The starting design is an antibody Fv set against large ribosomal subunit protein uL23 from Syntrophus aciditrophicus. Every structure and every change in binding described here comes from computation, and none has been observed in an experiment.

The target sequence: MTELHQIVKRMLVTEKSTLEKDEKNKYYFEVDRRANKIEIRKAVERLLKVTVDDVHVINIKGKKKRTGRIIGKRRDWKKAVVTLAQGNTIDIYHGV

The starting design: VH: EVQLVESGGGLVQPDGSLRLSCAVSGYPLIGNVYINWIRQAPGKGLEWVASVARKASPYYNPSVKGRITISRDDSKNTFYLQMNSLRAEDTAVYYCAREVSRGFVISLDVWGQGTLVTVSS VL: DIQLTQSPSSLSASVGDRVTITCRASQSISGFYGNVLNWYQQKPGKAPKLLIYAASTLQSGVPSRFSGSGSGTDFTLTISSLQPEDFATYYCQQLYSVSATFGQGTKVEIK

The predicted pose of the binder on its target:
Amino acid sequence: MTELHQIVKRMLVTEKSTLEKDEKNKYYFEVDRRANKIEIRKAVERLLKVTVDDVHVINIKGKKKRTGRIIGKRRDWKKAVVTLAQGNTIDIYHGV
Amino acid sequence: EVQLVESGGGLVQPDGSLRLSCAVSGYPLIGNVYINWIRQAPGKGLEWVASVARKASPYYNPSVKGRITISRDDSKNTFYLQMNSLRAEDTAVYYCAREVSRGFVISLDVWGQGTLVTVSS
Amino acid sequence: DIQLTQSPSSLSASVGDRVTITCRASQSISGFYGNVLNWYQQKPGKAPKLLIYAASTLQSGVPSRFSGSGSGTDFTLTISSLQPEDFATYYCQQLYSVSATFGQGTKVEIK
């Protein structure tokens, strides 16, 4: 994969991710399902100008959704948990 | 103040080799900050050649396939562009430019003055 | 590769004119956090200078007569009132992918 913005789609901000950011310097991203740990590390490091210690990937199965008699399925996606080296931080929304 | 200075250009024969330098001053190189090499043939537009960082894999334009390699000397705060098997179409001014990221969008905010490479027999 | 096509390739204009340059990408270059399309100005014998990044954000020190707009595949650089120092060649550039590409350039000349 050569498209940086296709590999790292967006940063995820939840109650859990906020606590892990503050306590463990871990950041959560939605990533391309085809991306491996090496590609994710490279993309995060280049896009955000940080040094990455570790990448852990989690495949998330889409949840089934019922609308009346129709049962659909949301798409599967991949989550990456990225641990930054000491002294590195990511702050897209500085000082809100 | 950040400055980039290219050097090492000159006249070279076809199939020859040349090493260009991009010296960075006014800012220490940071591990994952990329320097981009951009070239411009006389009277032509800009063409990306390669991207290099201290601790990350380099990237190359397929058009220079196997003929260009990047290295650096951290003690001199300098990136090198090694050019081999040179051809007439490699004649250009070669610039280095600093890559920055602002809100996940990357751009080239500081450019050197360029160094001319002429490939002729 | 993401190809960028600029239009026009050249134009002639007078001081005070409004100038519009377009850039079309072969595929969308919009990420979640912005459009990865940059504009550069180059004067003869000089290195390019960053004018606009993320399609519409002015680089520090760039006069407000320059503006950028667009998203997805279609982008525009506008000079609201052309000044003598604005006669130059303008390039769009994408860094949505690792393989940066530039448009072919638009030369703005004095009429």

Numbering runs sequentially along each chain, and binder residues are marked heavy or light. The light chain lies along the target's N-terminal stretch, from T2 to H5, and reaches R10 and M11 on a strand. The heavy chain covers the end of a target helix and the loop after it, E45 to V50, where heavy E99 forms salt bridges with R46 and K49. Each mutant is compared with the baseline, the best design so far.

Heavy S101, in CDR-H3, hydrogen-bonds to the backbone of target L47 and rests against K49. Is heavy S101R worth pursuing? No, its predicted binding is far worse. The mutant has no reliable placement on the target, so its contacts are unknown. Arginine is probably too long for a spot so near the target's backbone, and it brings a positive charge toward K49.

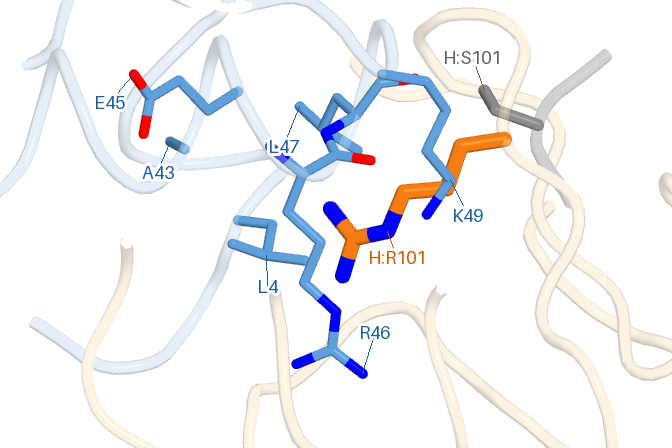
Heavy S101R laid onto the baseline pose near target L47 and K49, with the old side chain gray, the new one orange and target residues blue. Only one of the repeated predictions is pictured each time, with dashes for its possible hydrogen bonds; the text follows the consensus of the predictions, so the two can differ.

In CDR-H1, heavy N32 lies against target E45 and hydrogen-bonds to the backbone of V50. Does heavy N32R affect binding? It seems to: predicted binding improves, and this mutant becomes the baseline. Arginine lies along target K49 and V50, and heavy F104 picks up a contact with L47. The original hydrogen bond is gone, so the gain may reflect better packing in this setting.

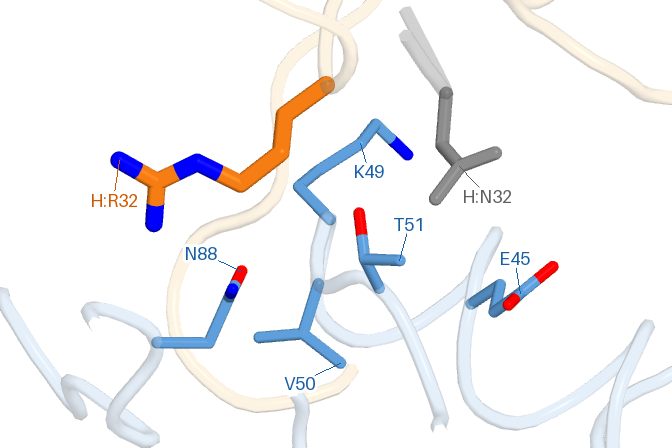
Heavy N32R with target E45, K49, V50 and T51.

Heavy R32 now touches target K49 and V50, while heavy S51 in CDR-H2 hydrogen-bonds to R46. Would heavy R32Q/S51E hold the target more firmly? No, far less firmly in the prediction, and no convincing complex emerges. Glutamate near target R46 looks attractive on paper, but it may not fit where serine did. With both swaps made together, neither can be blamed alone.

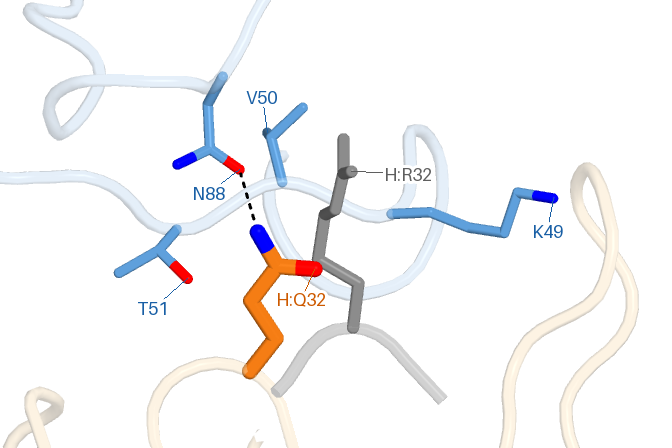
Heavy R32Q with target K49, V50, T51 and N88.

Light S97, in CDR-L3, sits against target E3. Is light S97M a promising swap? No, it is predicted to bind much worse, and its position on the target is uncertain. Both neighbors of light S97 make backbone hydrogen bonds to the target's N-terminal stretch, and a long methionine could crowd that close pairing.

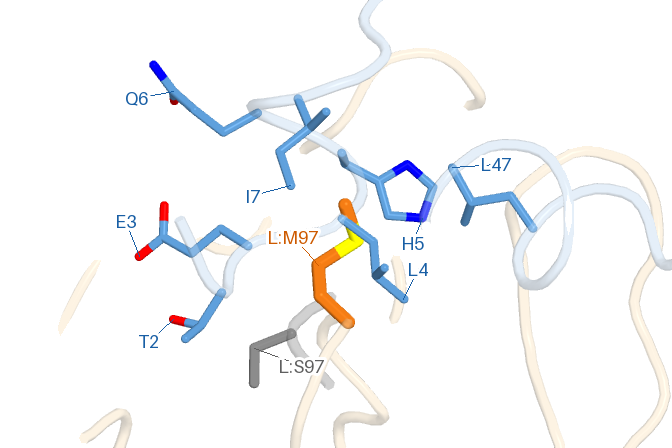
Light S97M laid onto the baseline pose, with target T2 through I7 and L47.

Light V36, in CDR-L1, presses against target H5. Does light V36H change anything? It appears to: modelled binding weakens. The new histidine still touches H5 and even hydrogen-bonds to it, while heavy F104 loses its contact with target L47. The larger, polar ring may disturb the surrounding fit by more than an extra hydrogen bond can repay.

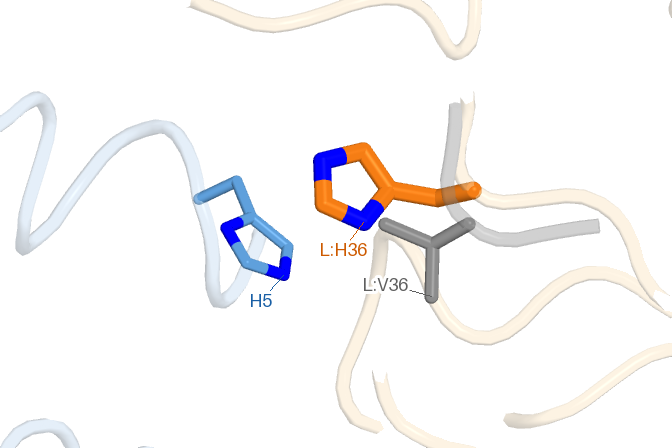
Light V36H beside target H5.

Light Y96, in CDR-L3, covers target E3 and H5 and makes a backbone-to-backbone hydrogen bond with L4. Does light Y96L give a firmer grip? No, the computed grip is far weaker, with no trustworthy pose. Leucine has the same backbone atoms to offer, which suggests that the broad tyrosine side chain is what helps seat this loop.

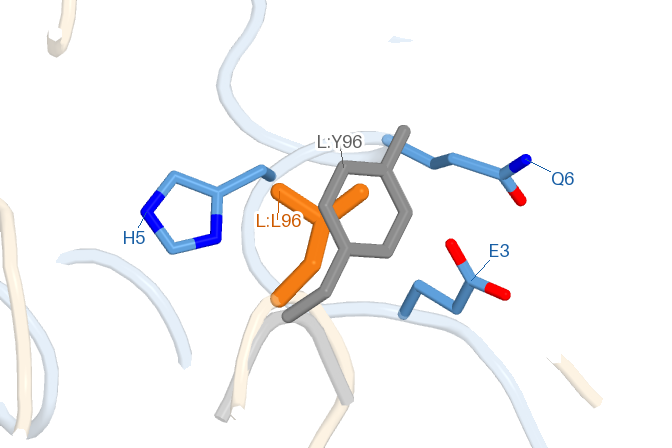
Light Y96L with target E3, H5 and Q6.

Heavy Y34, in CDR-H1, rests on target R46 and K49 in the baseline, and heavy R54, in CDR-H2, has no lasting contact. Is heavy Y34D/R54H worth taking further? Yes, it is predicted to bind better, and both swaps enter the baseline. Aspartate forms a salt bridge with target K49, and histidine grazes T51. Heavy R32 gains hydrogen bonds to the backbone of target E45 and V50, and heavy I106 comes against R46. Adding an acid and removing an arginine both plausibly suit this basic patch, though their shares cannot be separated.

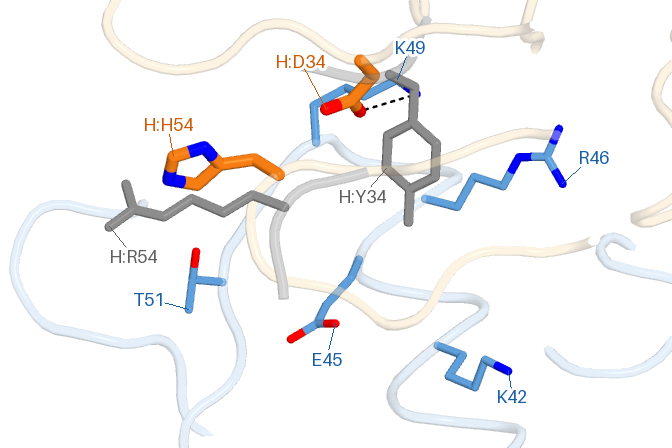
Heavy Y34D/R54H with target K42, E45, R46, K49 and T51.

Heavy I106, in CDR-H3, now leans on target R46. Does heavy I106L matter for binding? It seems to: computed binding improves, making this the new baseline. Leucine reaches both target R46 and L47, although heavy F104 gives up contacts with F29 and I92. Leucine has the same size as isoleucine but branches farther from the backbone, which likely fits the end of this helix better.

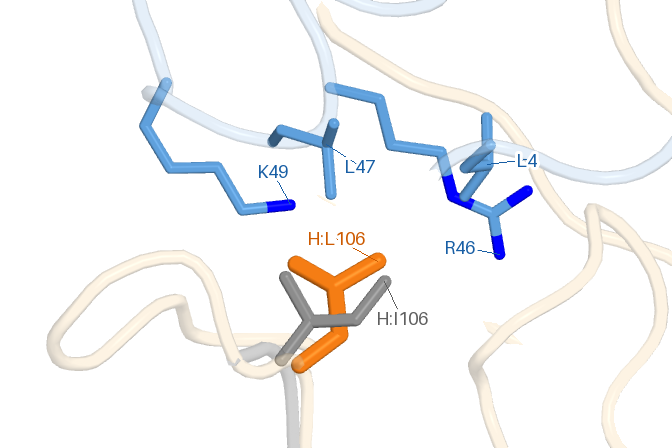
Heavy I106L with target L4, R46, L47 and K49.

Light F32, in CDR-L1, lies against target R10. Would light F32Y bind more firmly? No, about as firmly by prediction, so the baseline stays. Tyrosine keeps the R10 contact, and heavy F104 touches target F29 again. Either aromatic ring can lie against an arginine, and the added hydroxyl finds no evident partner.

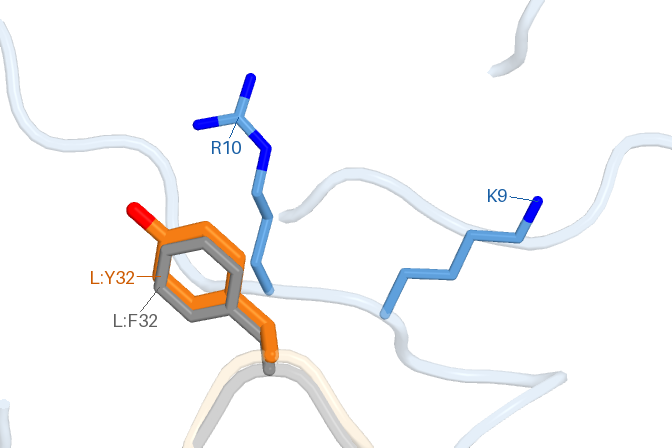
Light F32Y beside target K9 and R10.

Heavy S57, in CDR-H2, only brushes target K42. Is heavy S57D worth pursuing? Not for binding, which is predicted to stay about level. Aspartate also just grazes the lysine, forming no salt bridge. Heavy F104 regains target F29, while heavy Y59 loses K42 and light Y96 loses a backbone hydrogen bond to H5. An opposite charge at the rim seems to offer little when it fails to engage.

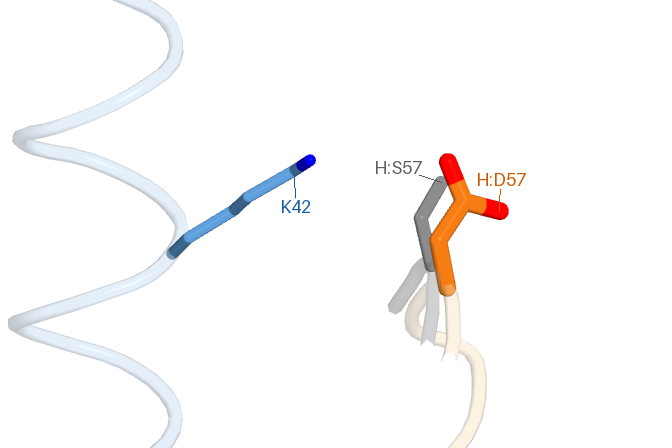
Heavy S57D near target K42.

Heavy R32 hydrogen-bonds to the backbone of target E45 and V50 and lies along K49, whereas heavy K55, in CDR-H2, makes no sustained contact. Does heavy R32G/K55R affect binding? It doesn't appear to in the model. Neither new residue holds on to the target, and the contacts of heavy Y59 with K42 and of light Y96 with the H5 backbone drop away. The contacts do not explain why so much can be lost at no clear cost. Perhaps heavy D34 and L106 now secure this region well enough.

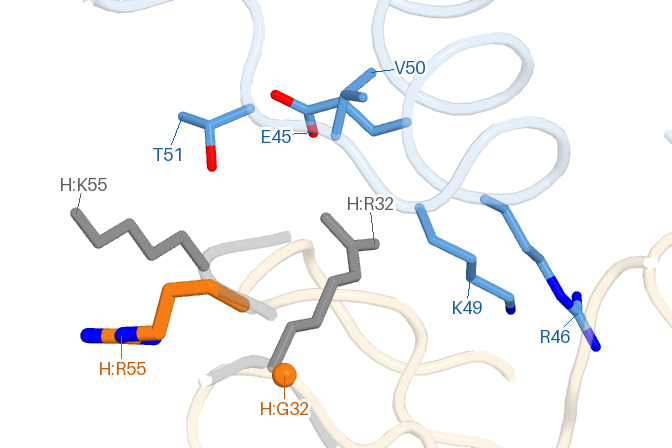
Heavy R32G/K55R with target E45, R46, K49, V50 and T51.

Light F32 rests on target R10. Light V98, in CDR-L3, touches target T2 and L4, and its backbone hydrogen-bonds to the T2 backbone and to R46. Would light F32Y/V98T tighten the complex? No, it is expected to hold about as well as the baseline. Both positions keep their contacts, though light Y96 loses its backbone bond to target H5. Each swap largely preserves side-chain shape, which probably accounts for the tolerance.

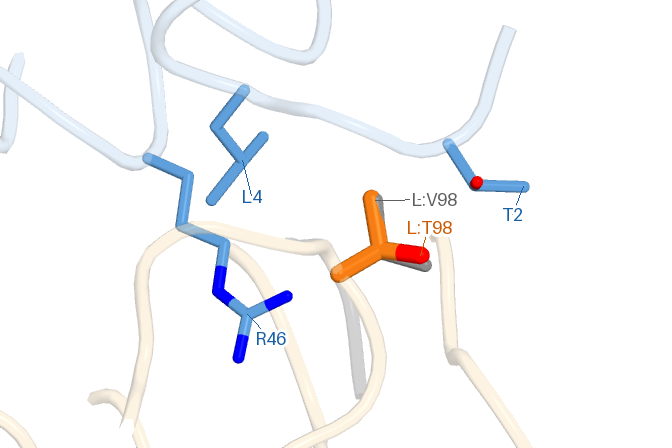
Light V98T with target T2, L4 and R46.

Heavy K55 has no regular partner on the target. Is heavy K55R useful by itself? Not for binding, as the prediction is essentially unchanged. Arginine carries the same charge and likewise stays clear of the target. This makes it unlikely that the swap was masking a large loss when paired with heavy R32G.

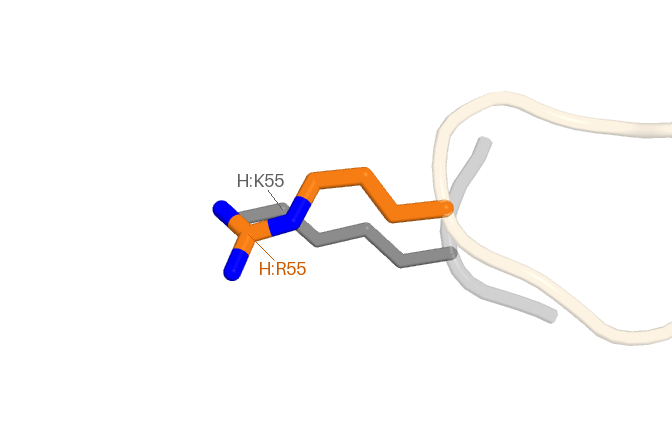
Heavy K55R, with no target residue close enough to be drawn.

Light G31, in CDR-L1, makes only a glancing contact with target H5. Does light G31D influence binding? It seems to: predicted binding falls sharply, and the mutant finds no dependable pose. There may be no room for a side chain here, or the loop may need a backbone shape that glycine adopts easily. A faint contact does not mean a position is free to change.

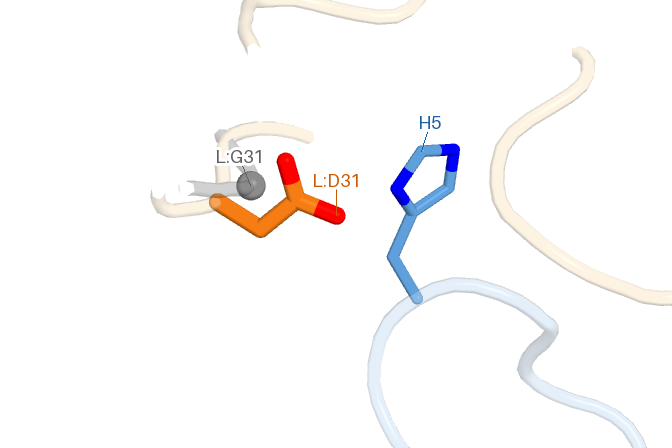
Light G31D laid onto the baseline pose near target H5.

Light V98 touches target T2 and L4 and bonds through its backbone to T2 and R46. Does light V98T alone hold the target more firmly? No, the modelled hold is much the same. Threonine keeps those contacts and adds a hydrogen bond to the T2 backbone, while heavy R32 gains one to the backbone of target K49. Such bonds may merely replace ones made with water.

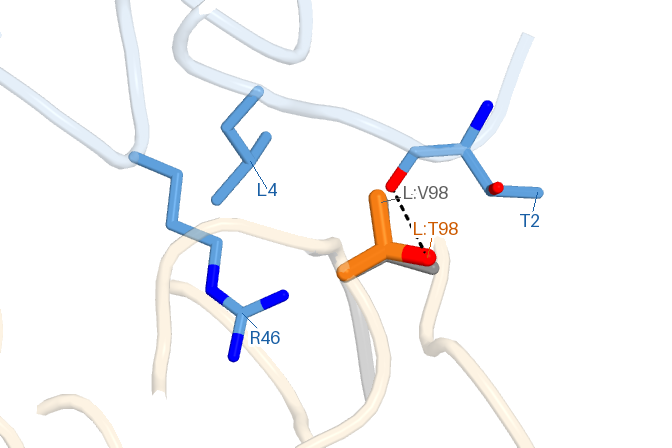
Light V98T with target T2, L4 and R46.

Light T57, in CDR-L2, makes no persistent contact with the target. Is light T57S worth keeping? Not for binding, which is computed to be about the same. Serine also stays off the target, so removing one methyl group here probably leaves the interface undisturbed.

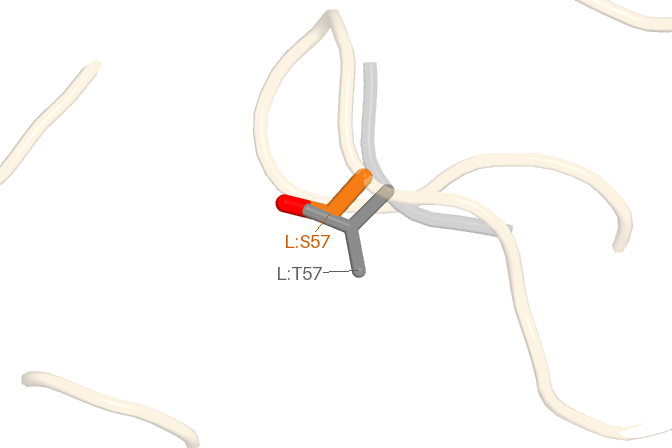
Light T57S, with no target residue near enough to be shown.

The best design overall carries heavy N32R/Y34D/R54H/I106L, with the light chain unchanged. Its interface is modelled with confidence, and it is predicted to bind far better than the start.

Its sequence: VH: EVQLVESGGGLVQPDGSLRLSCAVSGYPLIGRVDINWIRQAPGKGLEWVASVAHKASPYYNPSVKGRITISRDDSKNTFYLQMNSLRAEDTAVYYCAREVSRGFVLSLDVWGQGTLVTVSS VL: DIQLTQSPSSLSASVGDRVTITCRASQSISGFYGNVLNWYQQKPGKAPKLLIYAASTLQSGVPSRFSGSGSGTDFTLTISSLQPEDFATYYCQQLYSVSATFGQGTKVEIK

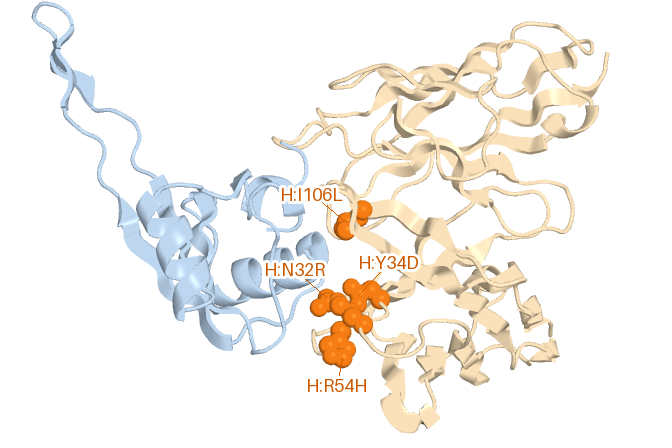
The whole final complex, with the target pale blue, the binder pale orange and the side chains that differ from the start as orange spheres.

What does this target want from a binder? Around target R46, L47 and K49, the predictions favor acids placed to form salt bridges, as heavy E99 and D34 are, with leucine at heavy 106 and a small serine at heavy 101. Heavy F104 supplies hydrophobic contact with target M11 and L48, though it was never swapped. Arginine at heavy 32 helps early but appears dispensable in the improved design.

Along target T2 to H5, the predictions favor close backbone pairing with CDR-L3, supported by tyrosine at light 96, serine at light 97 and valine or threonine at light 98. Next to target H5 they favor glycine at light 31 and compact valine at light 36, and against R10 an aromatic ring at light 32. They argue against enlarging the small residues at light 31, 36 and 97 or heavy 101, and against replacing the ring of light Y96 with leucine. Conservative swaps away from the target, or a charge that only skims its rim, bring no predicted gain.